Designing a Helical Minibinder Against a Bacterial Cupin Domain Protein

The target is a bacterial cupin domain protein, and the sequence used may be one domain of this modular protein.

Target sequence: MAKKKTNLKSKTKTRRLKPPSRAGRAVWKRTASPAALQYIPWSSVPLEELNPLLQRQMVWGQEIMLARVLLKKGCIVPEHSHHNEQLTYIVEGALKFWIDGREIVVRAGETLCIPSNMPHKAEALADTVDLDVFCPPRSDWINKTDQYLREKK

The binder is a 66-residue miniprotein with two helices.

Starting binder sequence: NYQARLQKLDAKMTKLTALYNQAGEEGAETGDIAGARREQRRLLRLIRRGQREYRRVQRAMRRAQQ

Modelled complex:
Amino acid sequence: MAKKKTNLKSKTKTRRLKPPSRAGRAVWKRTASPAALQYIPWSSVPLEELNPLLQRQMVWGQEIMLARVLLKKGCIVPEHSHHNEQLTYIVEGALKFWIDGREIVVRAGETLCIPSNMPHKAEALADTVDLDVFCPPRSDWINKTDQYLREKK
Amino acid sequence: NYQARLQKLDAKMTKLTALYNQAGEEGAETGDIAGARREQRRLLRLIRRGQREYRRVQRAMRRAQQ
Repeated sequence: MAKKKTNLKSKTKTRRLKPPSRAGRAVWKRTASPAALQYIPWSSVPLEELNPLLQRQMVWGQEIMLARVLLKKGCIVPEHSHHNEQLTYIVEGALKFWIDGREIVVRAGETLCIPSNMPHKAEALADTVDLDVFCPPRSDWINKTDQYLREKK
Repeated sequence: NYQARLQKLDAKMTKLTALYNQAGEEGAETGDIAGARREQRRLLRLIRRGQREYRRVQRAMRRAQQ
């Protein structure tokens, strides 16, 4: 089983010193403290690619999570449910949902509130920037046990 | 402590939810829709019980903080 061999010329960093940067190191471990105010620009939050059409980044405190999800046109989020209540706000683009026996298109500037345990499927009708709020935080996303998004590759 | 109890309940609900989703996928693959829905109803009852206990623990924690 060949370990992937990087054929990219690994960037030989020149003489600038940079702090070691470990991919996946979550800055939000510190945001879980209710006593600490944190300013977290999206540019400081790791962006995880789940498949070629789907990327995600997230921050969370003790009780809520805010995720920024980037979907290319045609991306399918397979039908699933979770116990976390979800508010979805579309910043740009549009998501079509199959939920509660309905087809609902949520466009830029619009919201959808998904109750706990309600199954839903979605499709990006355009390149989409989606903000999702979860309460409580999605521990399956934090621990990377969300197989339904990863097995599409 | 209360926060540890909440984390334990959330982990349990997360595992039960993964099983709920897996049952749906297996039912679609095998064609046993009725069996899958029966298992999903069982799992959902356990998930909802966990959610009720989660809320009870949250209320107790908030009262202790006054």

The site on the target consists mostly of loop residues: Q62, E63, H80 through N84, S116, N117, P119, P136 and P137. Helical residues S139, D140 and Y148 complete it. All structures and binding effects described here come from computation, and none has been measured. Each trial makes one or more swaps in the best design so far, called the template, and is judged against it.

Trial 1. As far as predicted binding goes, the pair I47V and Y54G is strongly detrimental. Both positions lie on the binder's second helix, where I47 grazes target H83 and N117, and Y54 grazes target P136. With the smaller side chains, the binder has no reliable placement on the target. Lost nonpolar surface may be responsible, and glycine can also weaken a helix, but the two effects cannot be separated here. The starting design remains the template.

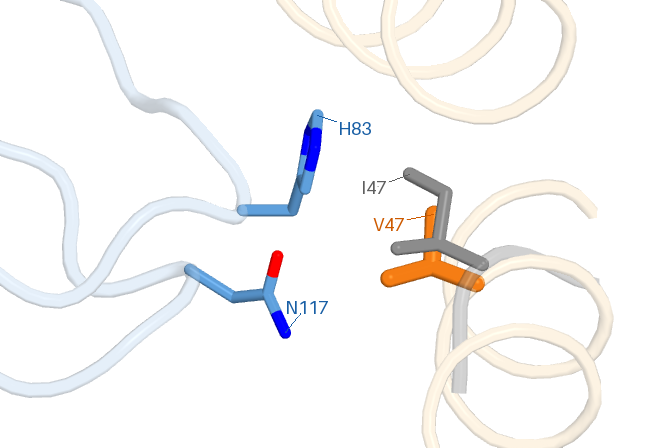
The I47V variant is laid onto the earlier pose near target H83 and N117, with the old side chain gray, the new one orange and target residues blue. The close-ups each come from a single predicted structure, whose polar contacts are dashed; the text counts only contacts that most of the models share.

Trial 2. The predicted effect of Y20R on binding is favorable. On the binder's first helix, Y20 only brushes target S81 and P119, whereas arginine hydrogen-bonds to S81 and to the backbone of N117. Its long, flexible chain and several donor groups seem well suited to bridging the two loops. Binder T14 loses its packing against target D140, but the net result is a gain, and Y20R enters the template.

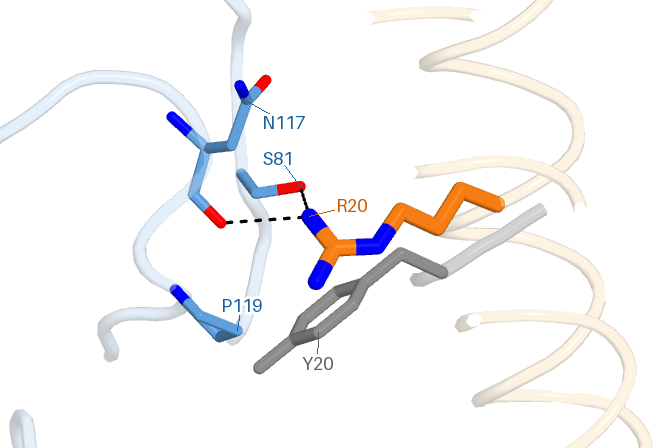
Y20R is shown with target S81, N117 and P119.

Trial 3. M13H appears, in the model, to impair binding severely. M13, on the first helix, packs against target H83, and with histidine in its place no dependable pose emerges. A flexible, nonpolar methionine can probably mold itself to the target's ring in a way that a rigid, polar side chain cannot. The template keeps M13.

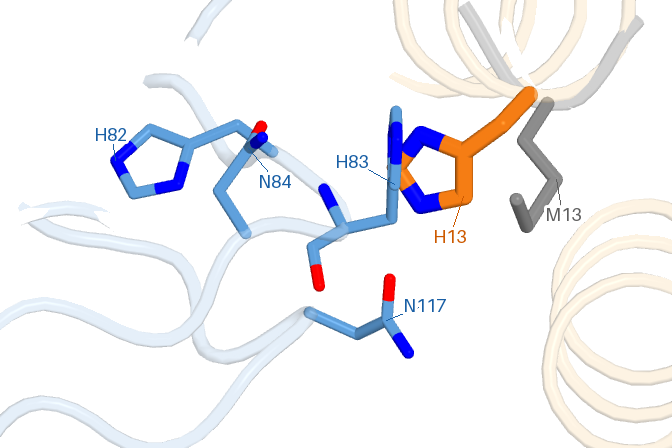
The M13H variant is superimposed on the earlier pose beside target H82, H83, N84 and N117.

Trial 4. For computed binding, L44F is highly detrimental. Leucine at this second-helix position packs against target N117, and so does phenylalanine, so the contacts do not explain the loss. The larger ring may simply fit the space less well. L44 stays.

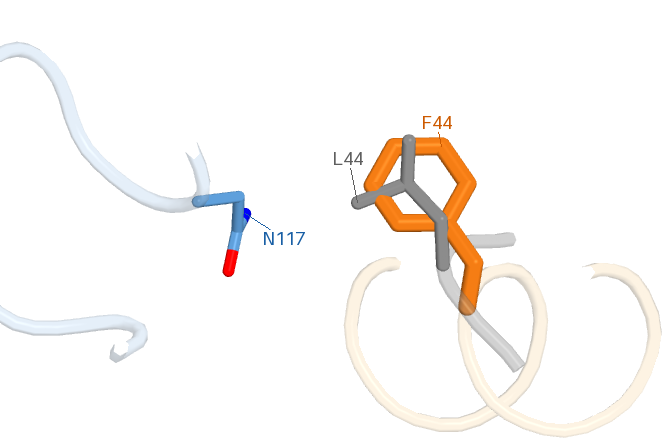
L44F is shown beside target N117.

Trial 5. The modelled effect of R48Q on binding is essentially null. Both side chains make only glancing contact with target N117 from the second helix, which suggests that the positive charge contributes little here. With no gain, the swap is not carried forward.

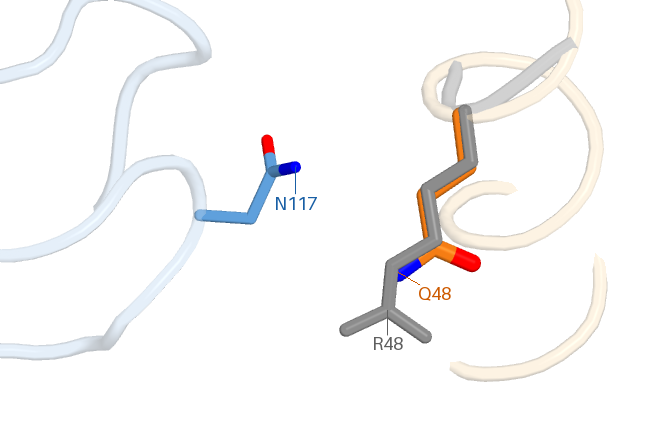
R48Q is drawn with target N117.

Trial 6. Together, Q3R and L46K are predicted to improve binding. In the template, Q3 on the first helix makes only slight contact with target Q62, while the longer arginine both hydrogen-bonds to it and packs against it. Position 46, on the second helix, has no lasting target contact as leucine or lysine. The new contacts make R3 the likelier source of the gain, although neither swap is tested alone. Both join the template.

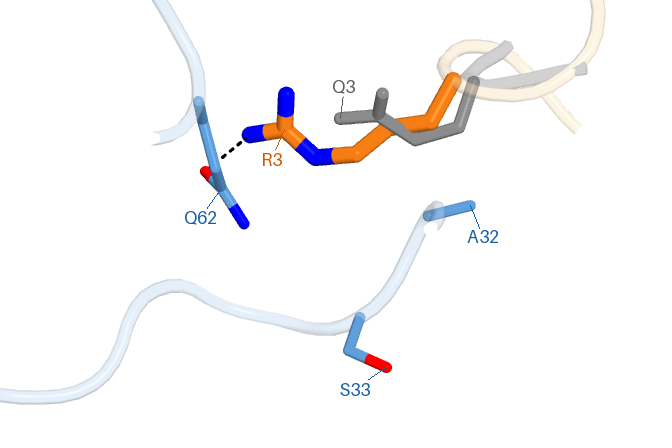
Q3R is shown with target A32, S33 and Q62.

Trial 7. Where predicted binding is concerned, Y54V is strongly detrimental. In the current template, the binder's tyrosine packs against target P136, and valine leaves the complex without a well-defined arrangement. Aromatic rings stack well against proline, and a short, branched side chain probably cannot supply that surface. This single swap shows that a change at position 54 is enough to unsettle the modelled complex. Y54 is retained.

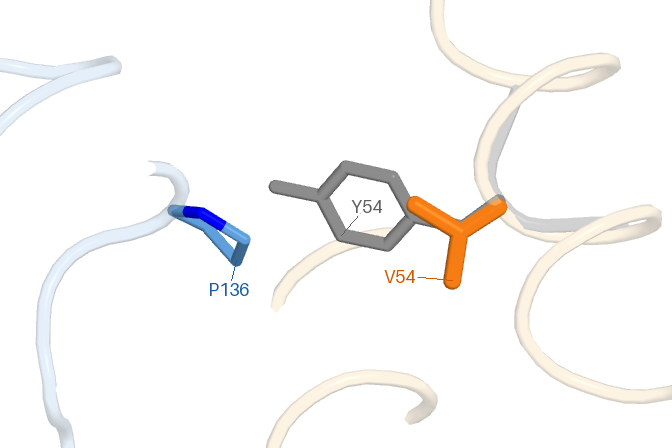
The Y54V variant is laid onto the earlier pose next to target P136.

Trial 8. The computed effect of D10T on binding is very unfavorable. From the first helix, D10 hydrogen-bonds to target H83 and S139, linking two parts of the site. The threonine variant cannot be placed with confidence. A single neutral hydroxyl is probably a poor substitute for a charged carboxylate that can accept hydrogen bonds on both oxygens. The template is unchanged.

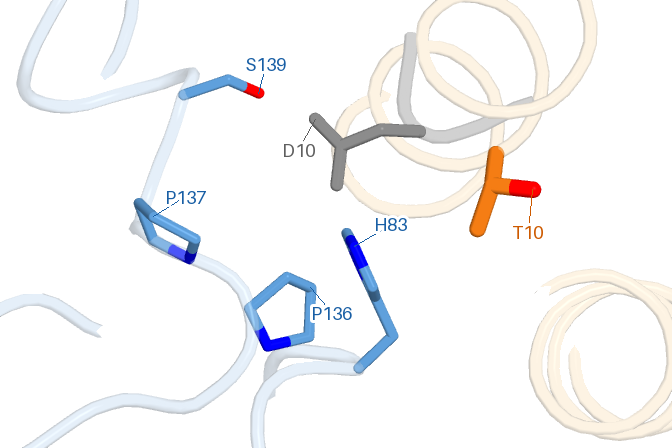
The D10T variant is overlaid on the earlier pose among target H83, P136, P137 and S139.

Trial 9. R20N is expected to impair binding greatly. Binder R20 hydrogen-bonds to target S81 and the backbone of N117, and the asparagine variant finds no reliable pose. Asparagine can also donate hydrogen bonds, but it is much shorter and uncharged, so polarity alone seems insufficient here. R20 stays.

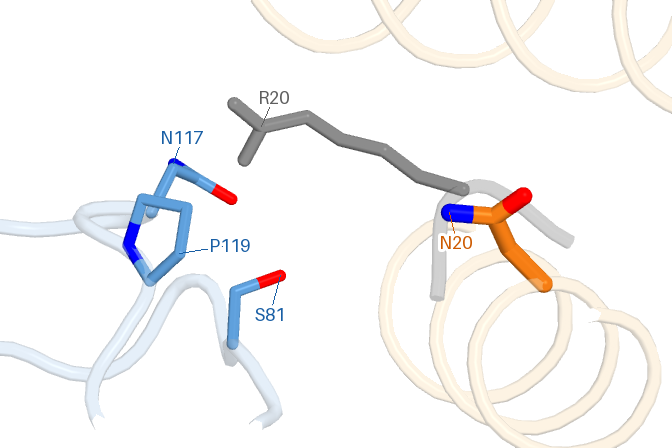
R20N is shown with target S81, N117 and P119.

Trial 10. As far as modelled binding goes, Q7M is about neutral. Neither glutamine nor methionine at this first-helix position keeps a steady contact with the target, so the added nonpolar surface apparently finds no partner. The template keeps Q7.

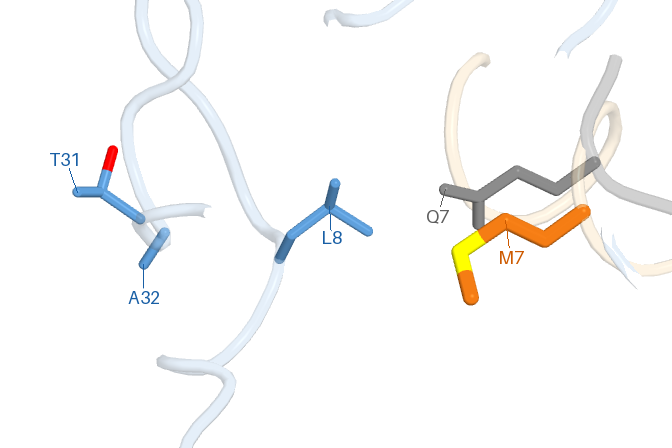
Q7M is drawn with target L8, T31 and A32.

Trial 11. The predicted effect of N21I on binding is unfavorable. N21, on the first helix, packs against target H80 and hydrogen-bonds to both the backbone and the side chain of S81. Isoleucine has no polar group for these bonds and makes no persistent target contact. The neighboring binder residue R20 also loses its bond to S81, which suggests that the two positions support each other. N21 is kept.

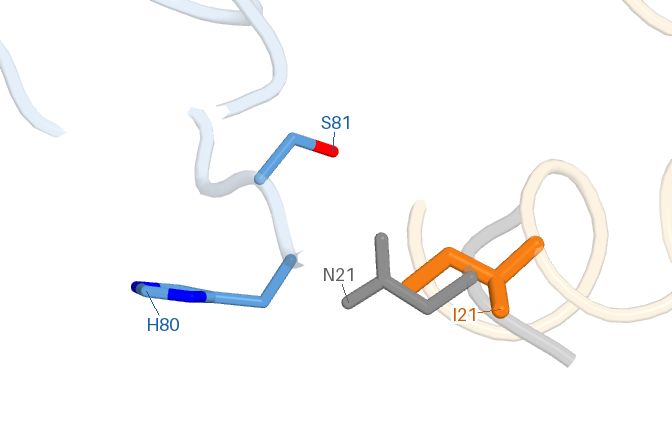
N21I is shown beside target H80 and S81.

Trial 12. In combination, D10Y and R62K appear to impair computed binding severely. The template has D10 bonded to target H83 and S139, and R62 on its second helix in a salt bridge with target E63. The variant has no dependable pose. Lysine preserves the positive charge, whereas tyrosine replaces a small acid with a bulky ring. Together with trial 8, this casts suspicion on D10Y, but the share of R62K is unknown. Neither swap is adopted.

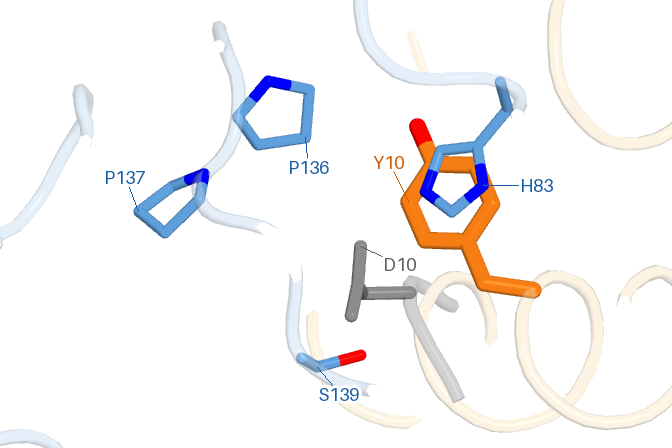
The D10Y variant is laid onto the earlier pose near target H83, P136, P137 and S139.

Trial 13. For predicted binding, the pair D10S and Y54G is highly detrimental. The swaps remove the carboxylate that bonds to target H83 and S139 and the ring that rests on target P136, and the binder's placement becomes uncertain. Each position has already proved sensitive alone, so either swap, or both, could account for the result. The template stands.

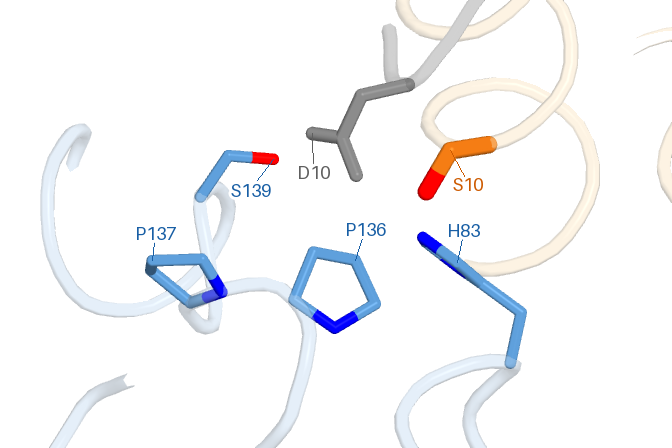
The D10S variant is superimposed on the earlier pose with target H83, P136, P137 and S139.

Trial 14. The joint effect of N1F and Y54W on modelled binding is very unfavorable. N1, in the loop at the start of the binder, has no steady target contact, while Y54 packs against target P136. The variant yields no trustworthy pose. Tryptophan is still aromatic but may be too large or wrongly shaped for this spot, although a contribution from N1F cannot be excluded. Both swaps are discarded.

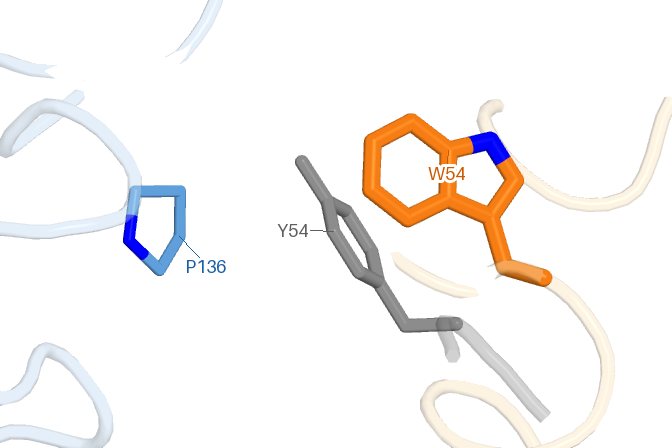
The Y54W variant is overlaid on the earlier pose beside target P136.

Trial 15. T17D is predicted to improve binding. In the template, T17 on the first helix only skims target S81, H82 and H83. Aspartate packs against both histidines and hydrogen-bonds to the backbone and side chain of H83. A compact carboxylate plausibly suits this loop, where backbone NH groups and histidine rings can act as donors. T17D becomes part of the template.

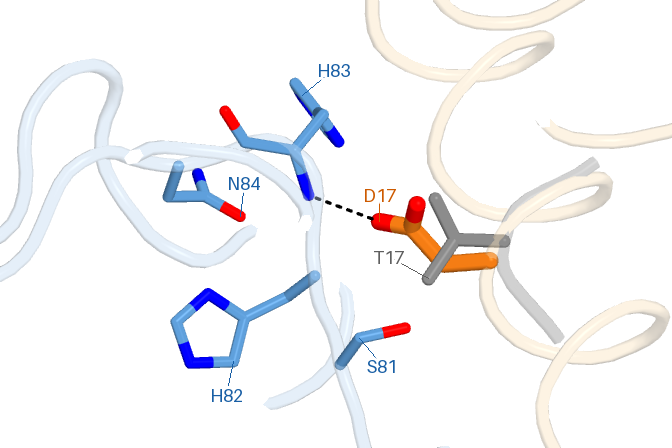
T17D is shown with target S81, H82, H83 and N84.

Trial 16. As far as computed binding goes, the pair M13Q and Y54L is strongly detrimental. Binder M13 packs against target H83, and Y54 lightly touches target P136 in this template. The variant does not settle into a reliable pose. Glutamine makes position 13 polar, as histidine did, and leucine removes the ring at position 54, as valine did, so either could be responsible. The template is unchanged.

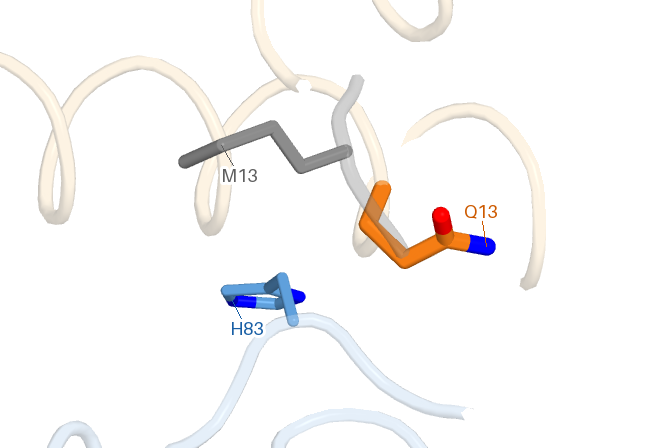
M13Q is drawn with target H83.

The best design overall is the template from trial 15, which carries Q3R, T17D, Y20R and L46K. Its predicted binding is far better than that of the starting design, and its interface is modelled with confidence.

Final binder sequence: NYRARLQKLDAKMTKLDALRNQAGEEGAETGDIAGARREQRRLLRKIRRGQREYRRVQRAMRRAQQ

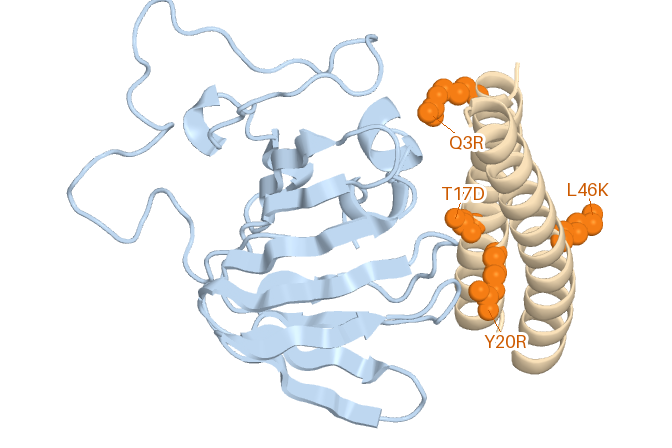
The whole final complex is shown with the target pale blue, the binder pale orange and the side chains that differ from the start as orange spheres.

For this target, the predictions favor a largely polar first helix lying along the loop from H80 to H83. The binder needs small acidic side chains at positions 10 and 17, both bonding to target H83, with D10 also reaching S139. A flexible, nonpolar methionine at 13 packs against that same histidine. A long arginine at 20 bridges target S81 and N117, and asparagine at 21 supplies an amide for S81. Binder R3 engages target Q62, while T14 bonds to S139 and, in the final model, again packs against D140.

On the binder's second helix, the predictions favor leucine at 44 against target N117 and tyrosine at 54 near P136, even though the tyrosine's contact is sometimes light. Q51 bonds to target N117 and the backbone of H83, and R62 pairs with target E63, but neither is varied alone. Positions 7 and 48 tolerate the swaps tried. The changes to avoid are losing the carboxylate at 10, putting a polar residue at 13, shortening the side chain at 20, making 21 nonpolar, placing a bulky ring at 44 and replacing the tyrosine at 54.